Designing a minibinder against a bacterial HTH luxR-type domain-containing protein

The surface this binder covers has three parts: an N-terminal helix with an exposed hydrophobic face, the proline-rich loop that follows it, and a more polar patch near the C-terminus. It belongs to a bacterial HTH luxR-type domain-containing protein, and the sequence shown may be just one domain of that protein.

Target sequence: MSPEIARKVVELFRRNPPPVPLEEALTQQEIHLLRLIAEGCSYQVAGDQLKISINTVRNYIRNIYEKLQVHTKSAAVSKAMRAGLLRL

Starting minibinder, 91 residues: SSPAEEYDRVAEAFVDYMLAHLDWAGDGGVEPLIEMADVAKEVLRGAERLPAMARRLIAKHEEIIADPNASEELRNLARKQREDLRRLLNQ

Predicted complex (target, then binder):
């Protein structure tokens, strides 16, 4: 790699540090919940399958949205699909 | 490993770096992504496995173009970068 290209790469990394890969930002339980929601499960049905209350499901969803920096279910599903965390 | 294999390993790591930033890309400005894409074209030009690397980046940009939840600015950037990567494949 030429010294010029190497310098450009180093400057990029300084200004834009490598992010945590998206699959490492979410827990396996959060990914599982997001998959159930993407498949069309209600929060109650998702909670029943995960053995948690509907209130806990709502808290998980809030945490997922915060971690993914999104505000809607469709945006969360889209970002997760783009990152390869979900398949339809 | 050979110098070409070592270069390709470093170039693949840079592709992984770009893919991660594209995964996180949202409603913010796109200027950092433009700068990354410019450097990526220089890095890929030296790579022996350029076609495979370029195709990985094209596929990610196509996912962004097709994403109705991506901002219009981000989708426009993805269209432009996809075309630049296609040109790189044809060199």
């Amino acid at each position: 790699m030429s010294p010029e290209i190497a310098r450009k790469v180093v400057e990029l990394f300084r200004r834009n540090p490598p992010p945590v890969p998206l699959e490492e930002a979410l827990t396996q339980q959060e990914i599982h919940l997001l998959r159930l929601i993407a498949e069309g499960c209600s929060y109650q049905v998702a909670g029943d399958q995960l053995k948690i209350s509907i209130n806990t499901v709502r808290n998980y969803i809030r945490n997922i949205y915060e971690k993914l920096q999104v505000h809607t279910k469709s945006a969360a599903v889209s970002k997760a699909m783009r990152a390869g965390l979900l398949r339809l | 490993s050979s110098p070409a294999e070592e270069y390709d390993r470093v170039a693949e790591a840079f592709v992984d770096y770009m893919l991660a930033h594209l995964d996180w890309a949202g409603d913010g400005g796109v200027e950092p992504l433009i700068e990354m894409a410019d450097v990526a074209k220089e890095v890929l030009r030296g790579a022996e496995r350029l076609p495979a690397m370029a195709r990985r980046l094209i596929a990610k940009h196509e996912e962004i173009i097709a994403d109705p939840n991506a901002s219009e600015e981000l989708r426009n950037l993805a269209r432009k970068q996809r075309e630049d990567l296609r040109r790189l494949l044809n060199q």

In the starting design, binder helices 1 and 2 cover the target's N-terminal helix, including Val9, Leu12 and Phe13. The end of helix 1 follows the target loop around Pro19, while helix 3 and the loop after it meet target Ser78 and Arg82. All structures and outcomes here are computed, so statements about binding describe predicted interface quality, untested by experiment. Each step mutates the running best and is compared with it.

Step 1. The mutation p.Glu35Asp, in binder helix 2, is predicted to be neutral. Glu35 lies against target Leu12 and forms a salt bridge with target Arg15. Aspartate, one methylene shorter, keeps the salt bridge but no longer reaches the leucine. Elsewhere, the backbone of binder Trp24 gains a hydrogen bond to target Lys79, and binder Lys60 settles against target Arg82. The losses and gains may simply balance, and Glu35 stays.

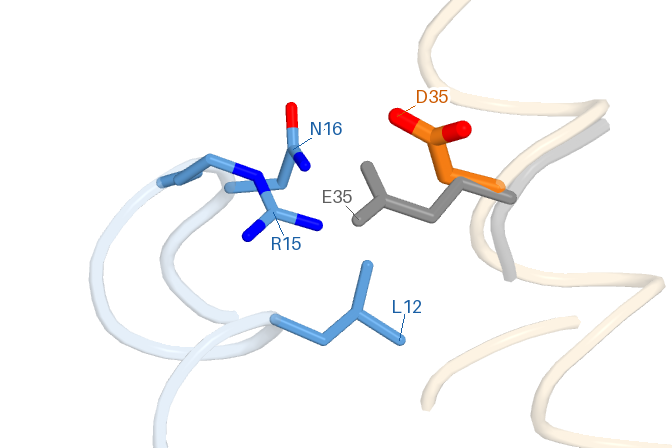
The p.Glu35Asp site, with the old side chain in gray, the new one in orange, and target Leu12, Arg15 and Asn16 in blue. Dashes in these pictures mark polar contacts in a single prediction; the text goes by what most predictions agree on, which may be fewer bonds.

Step 2. With p.Glu63Asp, in helix 3, predicted binding is stronger. Glu63 rests against target Arg82, whereas the shorter aspartate only grazes it. The negative charge remains near the arginine on a less flexible side chain, but the reduced contact does not itself explain the gain. Asp63 joins the running best.

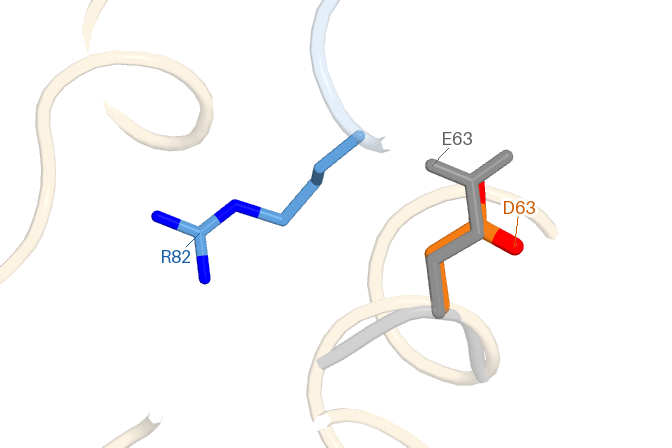
Close-up of p.Glu63Asp beside target Arg82.

Step 3. The mutation p.Ala20Val, late in helix 1, is predicted to strengthen binding. Both alanine and valine sit against target Pro19. A proline ring offers a nonpolar surface, and valine's additional methyl groups plausibly cover it more fully, although the contact partner is unchanged. Binder Val20 is carried forward.

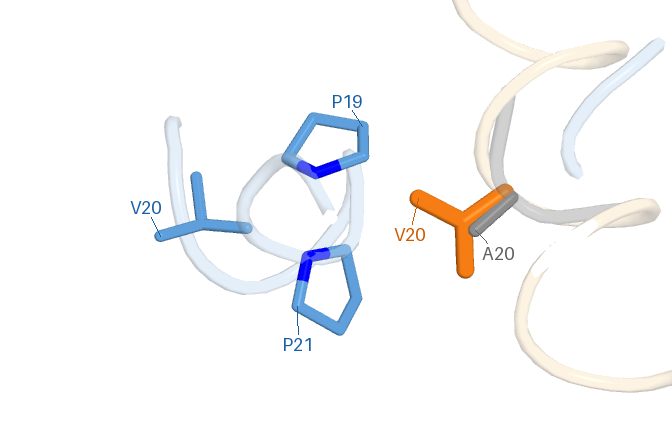
The p.Ala20Val site with target Pro19, Val20 and Pro21.

Step 4. With p.Val39Tyr, in helix 2, predicted affinity falls sharply. Tyrosine contacts target Lys8 and Leu12, just as valine does, but the surrounding interface suffers. Binder Val10 leaves target Met1, binder Tyr17 loses a hydrogen bond to the target Leu12 backbone, and binder Glu42 loses its salt bridge with target Lys8. The ring is probably too large for the space between the helices and shifts them out of alignment. Val39 is retained.

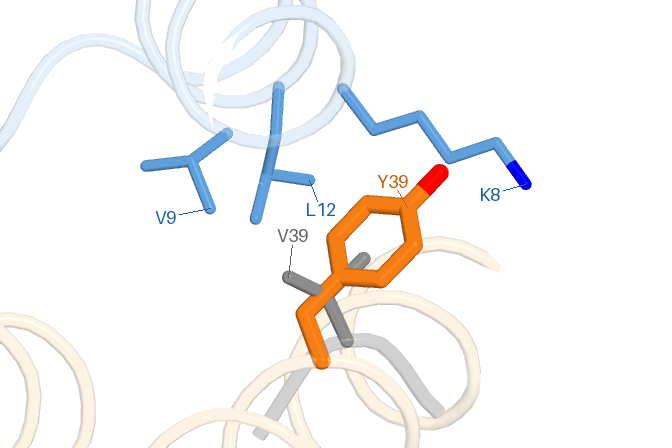
Close-up of p.Val39Tyr with target Lys8, Val9 and Leu12.

Step 5. The mutation p.Ile64Glu, in helix 3, is predicted to be strongly deleterious. Ile64 lies against target Arg82, and the variant cannot be placed reliably on the target, so its contacts are unknown. An acid might seem a natural partner for arginine, but arginine also has a hydrocarbon stem, which may need a nonpolar neighbor here. Glutamate could also disturb the binder's own packing. Ile64 stays.

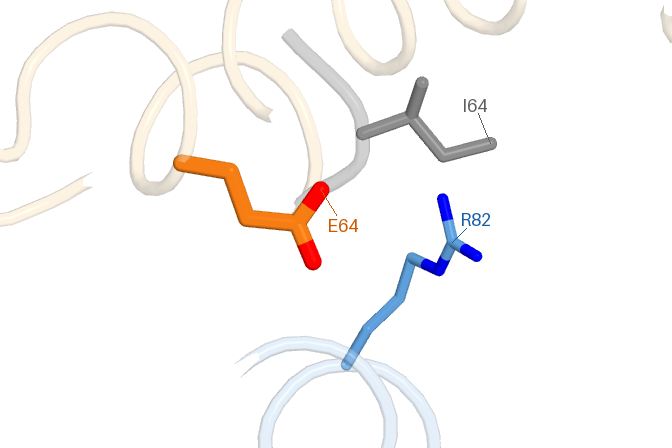
The p.Ile64Glu variant laid onto the earlier design's pose, beside target Arg82.

Step 6. Predicted binding is weaker with p.Ala70Gln, in the loop after helix 3. Neither residue makes more than glancing contact with target Arg82, and the differences appear elsewhere. Binder Tyr17 trades its hydrogen bond to target Leu12 for a packing contact, and binder Trp24 loses its backbone hydrogen bond to target Lys79. Target Asn16 loses binder Met36 while gaining binder Pro32 and Glu35. This suggests an indirect effect on how the binder sits, and Ala70 is kept.

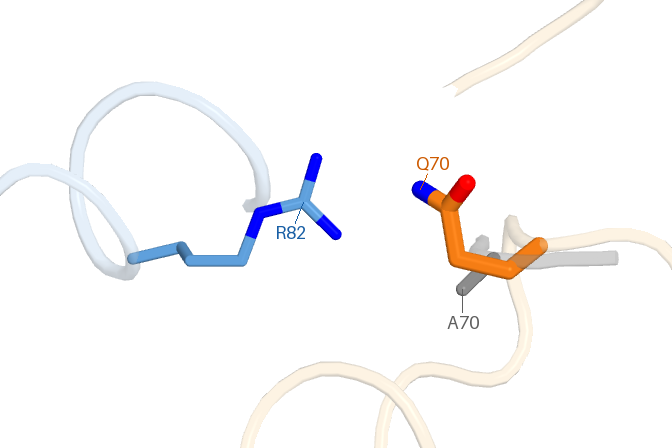
Close-up of p.Ala70Gln near target Arg82.

Step 7. At the same position, p.Ala70Lys is predicted to weaken binding greatly. The alanine it replaces hardly reaches target Arg82, and no dependable binding mode emerges for the variant. Repulsion between lysine and arginine may contribute, but cannot account for the result with uncharged glutamine. A reading that fits both is that this loop prefers a small residue, with positive charge an added burden. The running best is unchanged.

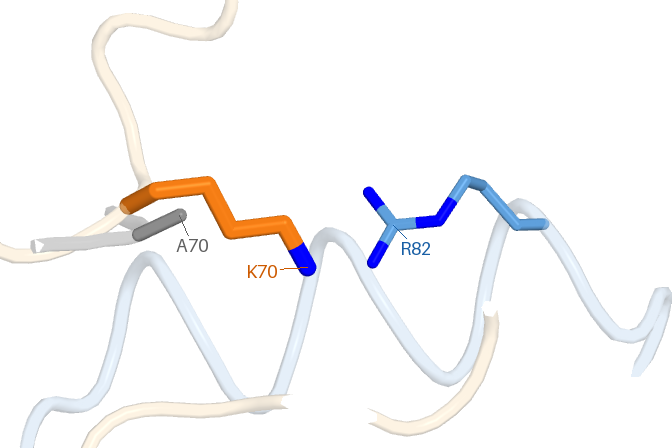
The p.Ala70Lys site with target Arg82.

Step 8. With p.Asp23Tyr, near the end of helix 1, predicted binding is much weaker. Asp23 touches target Ala83 and hydrogen-bonds through its backbone to target Arg82. Tyrosine lies against both residues but lacks that bond. Binder Trp24 also loses its contact with target Lys67 and its bond to target Lys79, and binder Ile64 parts from Arg82. The bulky ring seems to disrupt the arrangement around the arginine, so Asp23 remains.

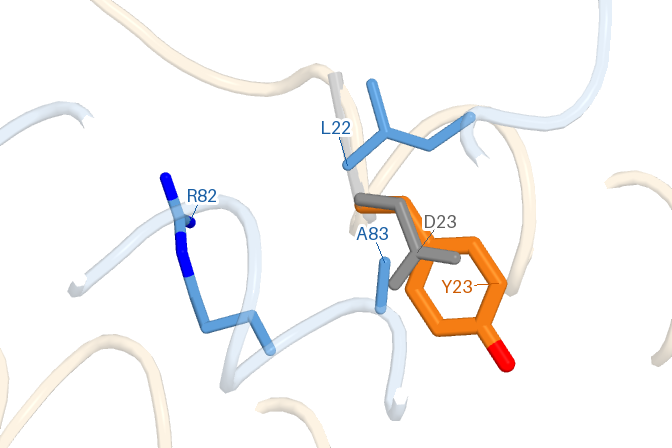
Close-up of p.Asp23Tyr with target Leu22, Arg82 and Ala83.

Step 9. With p.Trp24Tyr + p.Asp63Val, in helices 1 and 3, predicted affinity rises. Trp24 contacts target Pro19, Leu22, Ala25, Lys67, Leu68 and Gln69. The smaller tyrosine gives up Ala25, Lys67 and Leu68, adds packing against target Val20, and preserves the hydrogen bonds to that valine's backbone and to target Lys79. Val63 rests against target Arg82, which Asp63 only skims. In addition, binder Val20 reaches target Pro21, and the backbone of binder Leu22 bonds to Arg82. Tyrosine may let helix 1 sit more snugly along the loop, and valine may suit the arginine's stem, but their contributions cannot be separated. Both enter the running best.

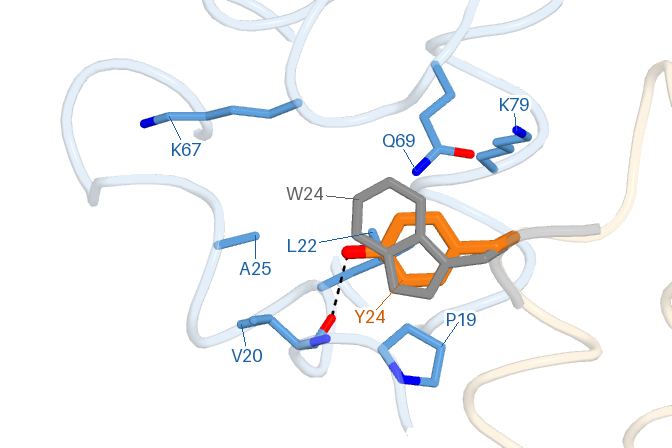
The p.Trp24Tyr site with target Pro19, Val20, Leu22, Ala25, Lys67, Gln69 and Lys79.

Step 10. The mutation p.Asp23Glu, in helix 1, is predicted to be severely deleterious. In the running best, Asp23 fits against target Leu22 and Ala83 and keeps its backbone bond to target Arg82. The glutamate variant yields no trustworthy model of the complex. Since the charge is the same, and tyrosine also fares badly here, the likely constraint is side-chain size. Asp23 is kept.

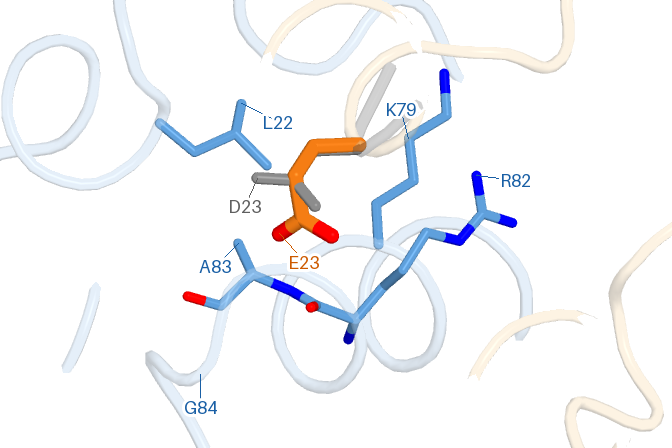
The p.Asp23Glu variant laid onto the earlier design's pose, among target Leu22, Lys79, Arg82 and Ala83.

Step 11. Predicted affinity falls steeply with p.Met36Leu, in helix 2. Methionine spans target Leu12 and Asn16, while leucine reaches only Leu12. Binder His21 also loses its hydrogen bond to the target Pro17 backbone, and binder Val39 loses contact with target Lys8. Both side chains are hydrophobic, so the difference probably lies in shape: methionine is long and flexible, whereas leucine is shorter and branched. Met36 stays.

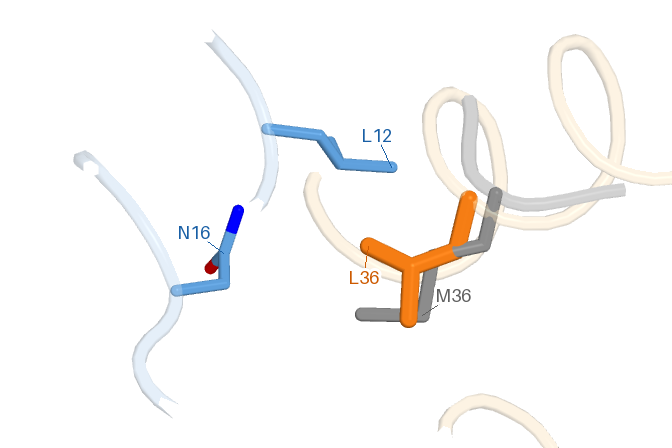
Close-up of p.Met36Leu with target Leu12 and Asn16.

Step 12. The mutation p.Glu42Ala, further along helix 2, leaves predicted binding about the same. Glu42 contacts target Ile5 and Lys8 and forms a salt bridge with the lysine. Alanine keeps only the Ile5 contact, and binder Val39 also loses touch with Lys8. The salt bridge apparently adds little, as is common when water competes for both charges. The running best retains Glu42.

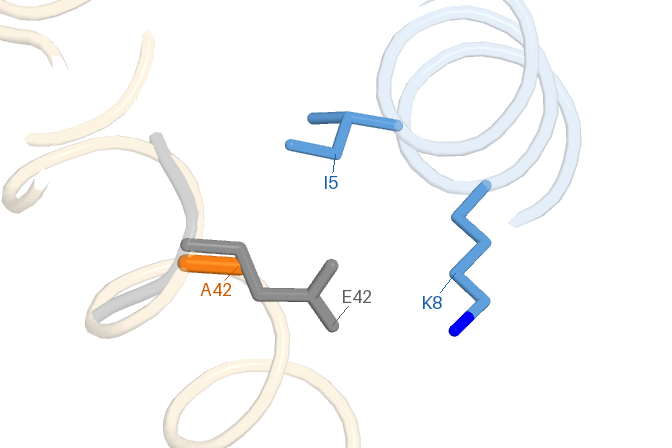
The p.Glu42Ala site with target Ile5 and Lys8.

Step 13. The mutation p.Tyr17Gly, in helix 1, is predicted to weaken binding. Tyr17 lies against target Phe13 and Pro18 and hydrogen-bonds to the backbone of target Leu12 and Asn16. Glycine loses those bonds and scarcely contacts either ring. Binder His21 picks up Pro18, but binder Asp23 and Val43 lose target Leu22 and Met1, respectively. The missing side chain is the likely cause, and glycine may also loosen the helix. Tyr17 is retained.

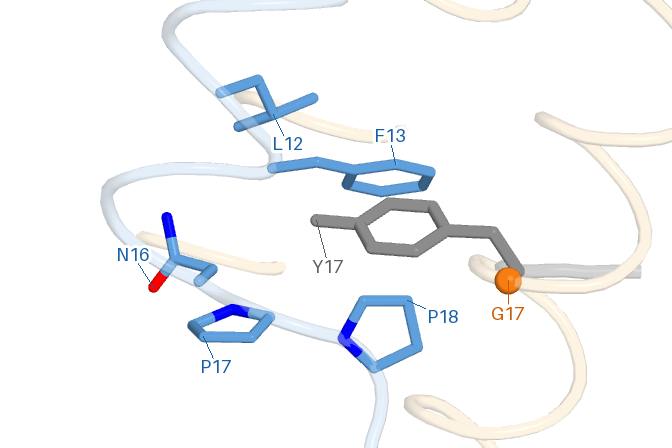
Close-up of p.Tyr17Gly with target Leu12, Phe13, Asn16, Pro17 and Pro18.

Step 14. With p.Tyr17Asn, at the same position, predicted binding is weaker. Asparagine maintains contact with target Phe13 and Pro18 but makes neither of tyrosine's hydrogen bonds. As with glycine, binder His21 gains target Pro18 and binder Val43 loses target Met1. Together, the two variants suggest that this site favors a large ring with a polar tip long enough to reach the target backbone. Tyr17 stays.

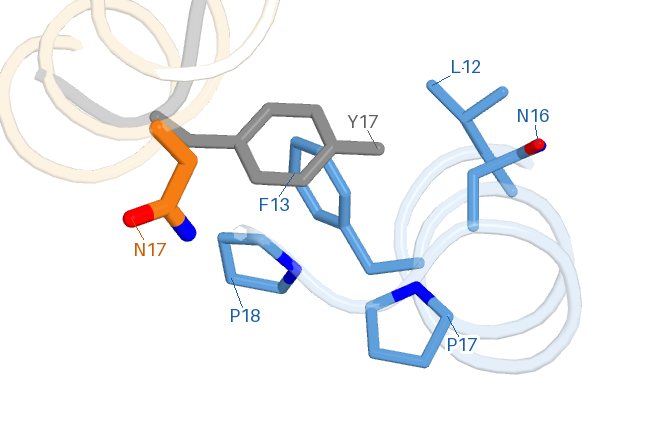
The p.Tyr17Asn site with target Leu12, Phe13, Asn16, Pro17 and Pro18.

Step 15. The pair p.Tyr24Glu + p.Ala25Gly, where helix 1 runs into a loop, is predicted to weaken binding drastically. Binder Tyr24 nestles among target Pro19, Val20, Leu22 and Gln69, and the backbone of binder Ala25 bonds to target Arg82. The variant's position on the target is too uncertain to assign contacts. Glutamate would bring charge into a largely nonpolar site, and glycine could make the loop more mobile. Either or both may be responsible, and neither is adopted.

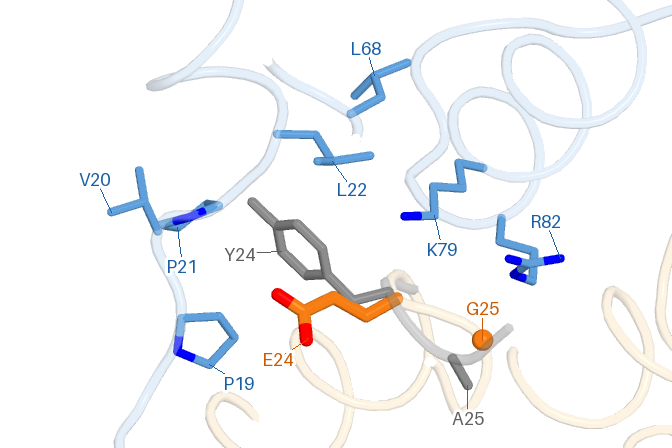
Close-up of p.Tyr24Glu + p.Ala25Gly with target Pro19, Val20, Pro21, Leu22, Leu68, Lys79 and Arg82.

Step 16. With p.Leu22Lys, in helix 1, predicted binding is far weaker. Binder Leu22 meets the target only through a backbone hydrogen bond to Arg82, which lysine could in principle also make, yet no reliable complex is predicted. The leucine side chain may help hold this part of the binder in shape, or a positive charge may be unwelcome near target Lys79 and Arg82. The leucine is kept.

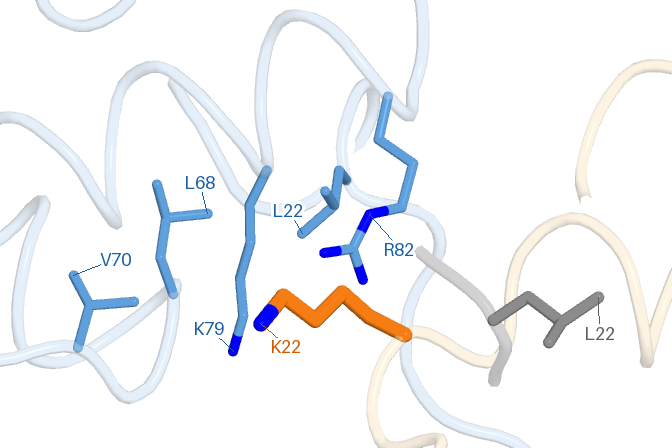
The p.Leu22Lys variant laid onto the earlier design's pose, with target Leu22, Leu68, Val70, Lys79 and Arg82.

The best design overall is the one from step 9, which differs from the start by p.Ala20Val + p.Trp24Tyr + p.Glu63Val, position 63 having passed through aspartate. Its predicted binding is far stronger than that of the starting design, and its interface is modelled with confidence.

Final sequence: SSPAEEYDRVAEAFVDYMLVHLDYAGDGGVEPLIEMADVAKEVLRGAERLPAMARRLIAKHEVIIADPNASEELRNLARKQREDLRRLLNQ

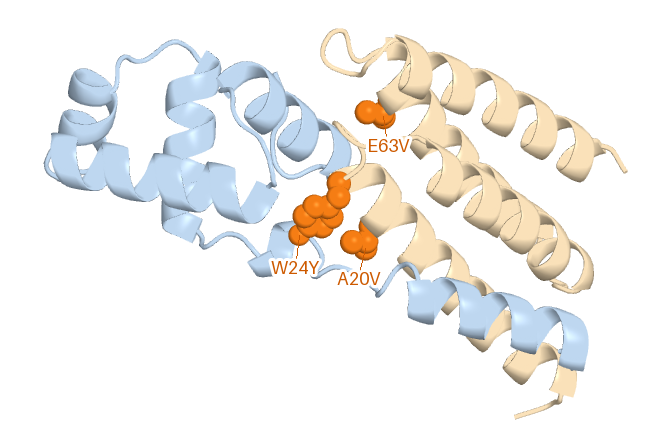
The whole final complex, with the target in pale blue, the binder in pale orange, and the side chains that differ from the start as orange spheres.

Along the target's N-terminal helix, the predictions favor hydrophobic side chains of well-matched shape: a flexible methionine at binder position 36 rather than leucine, and a compact valine at 39 rather than tyrosine. Binder Phe14 also covers this face, though it is never varied. The acids at binder positions 35 and 42 appear more tolerant, accepting aspartate and alanine, respectively, with little predicted change.

Along the proline-rich loop, the predictions favor residues that cover nonpolar surface and, where they can, hydrogen-bond to the target backbone. That means tyrosine at binder position 17, valine at 20 and an aromatic residue at 24, with the untested His21 contributing further hydrogen bonds. Small replacements for Tyr17 are disfavored.

Around target Arg82, the predictions favor preserving the backbone hydrogen bonds from binder Leu22, Asp23 and Ala25, with a nonpolar isoleucine at 64. Valine at 63 is supported only in combination with Tyr24. The changes to avoid in this part of the binder are larger side chains at 23 or 70, lysine at 22, glutamate at 64, and glutamate at 24 together with glycine at 25.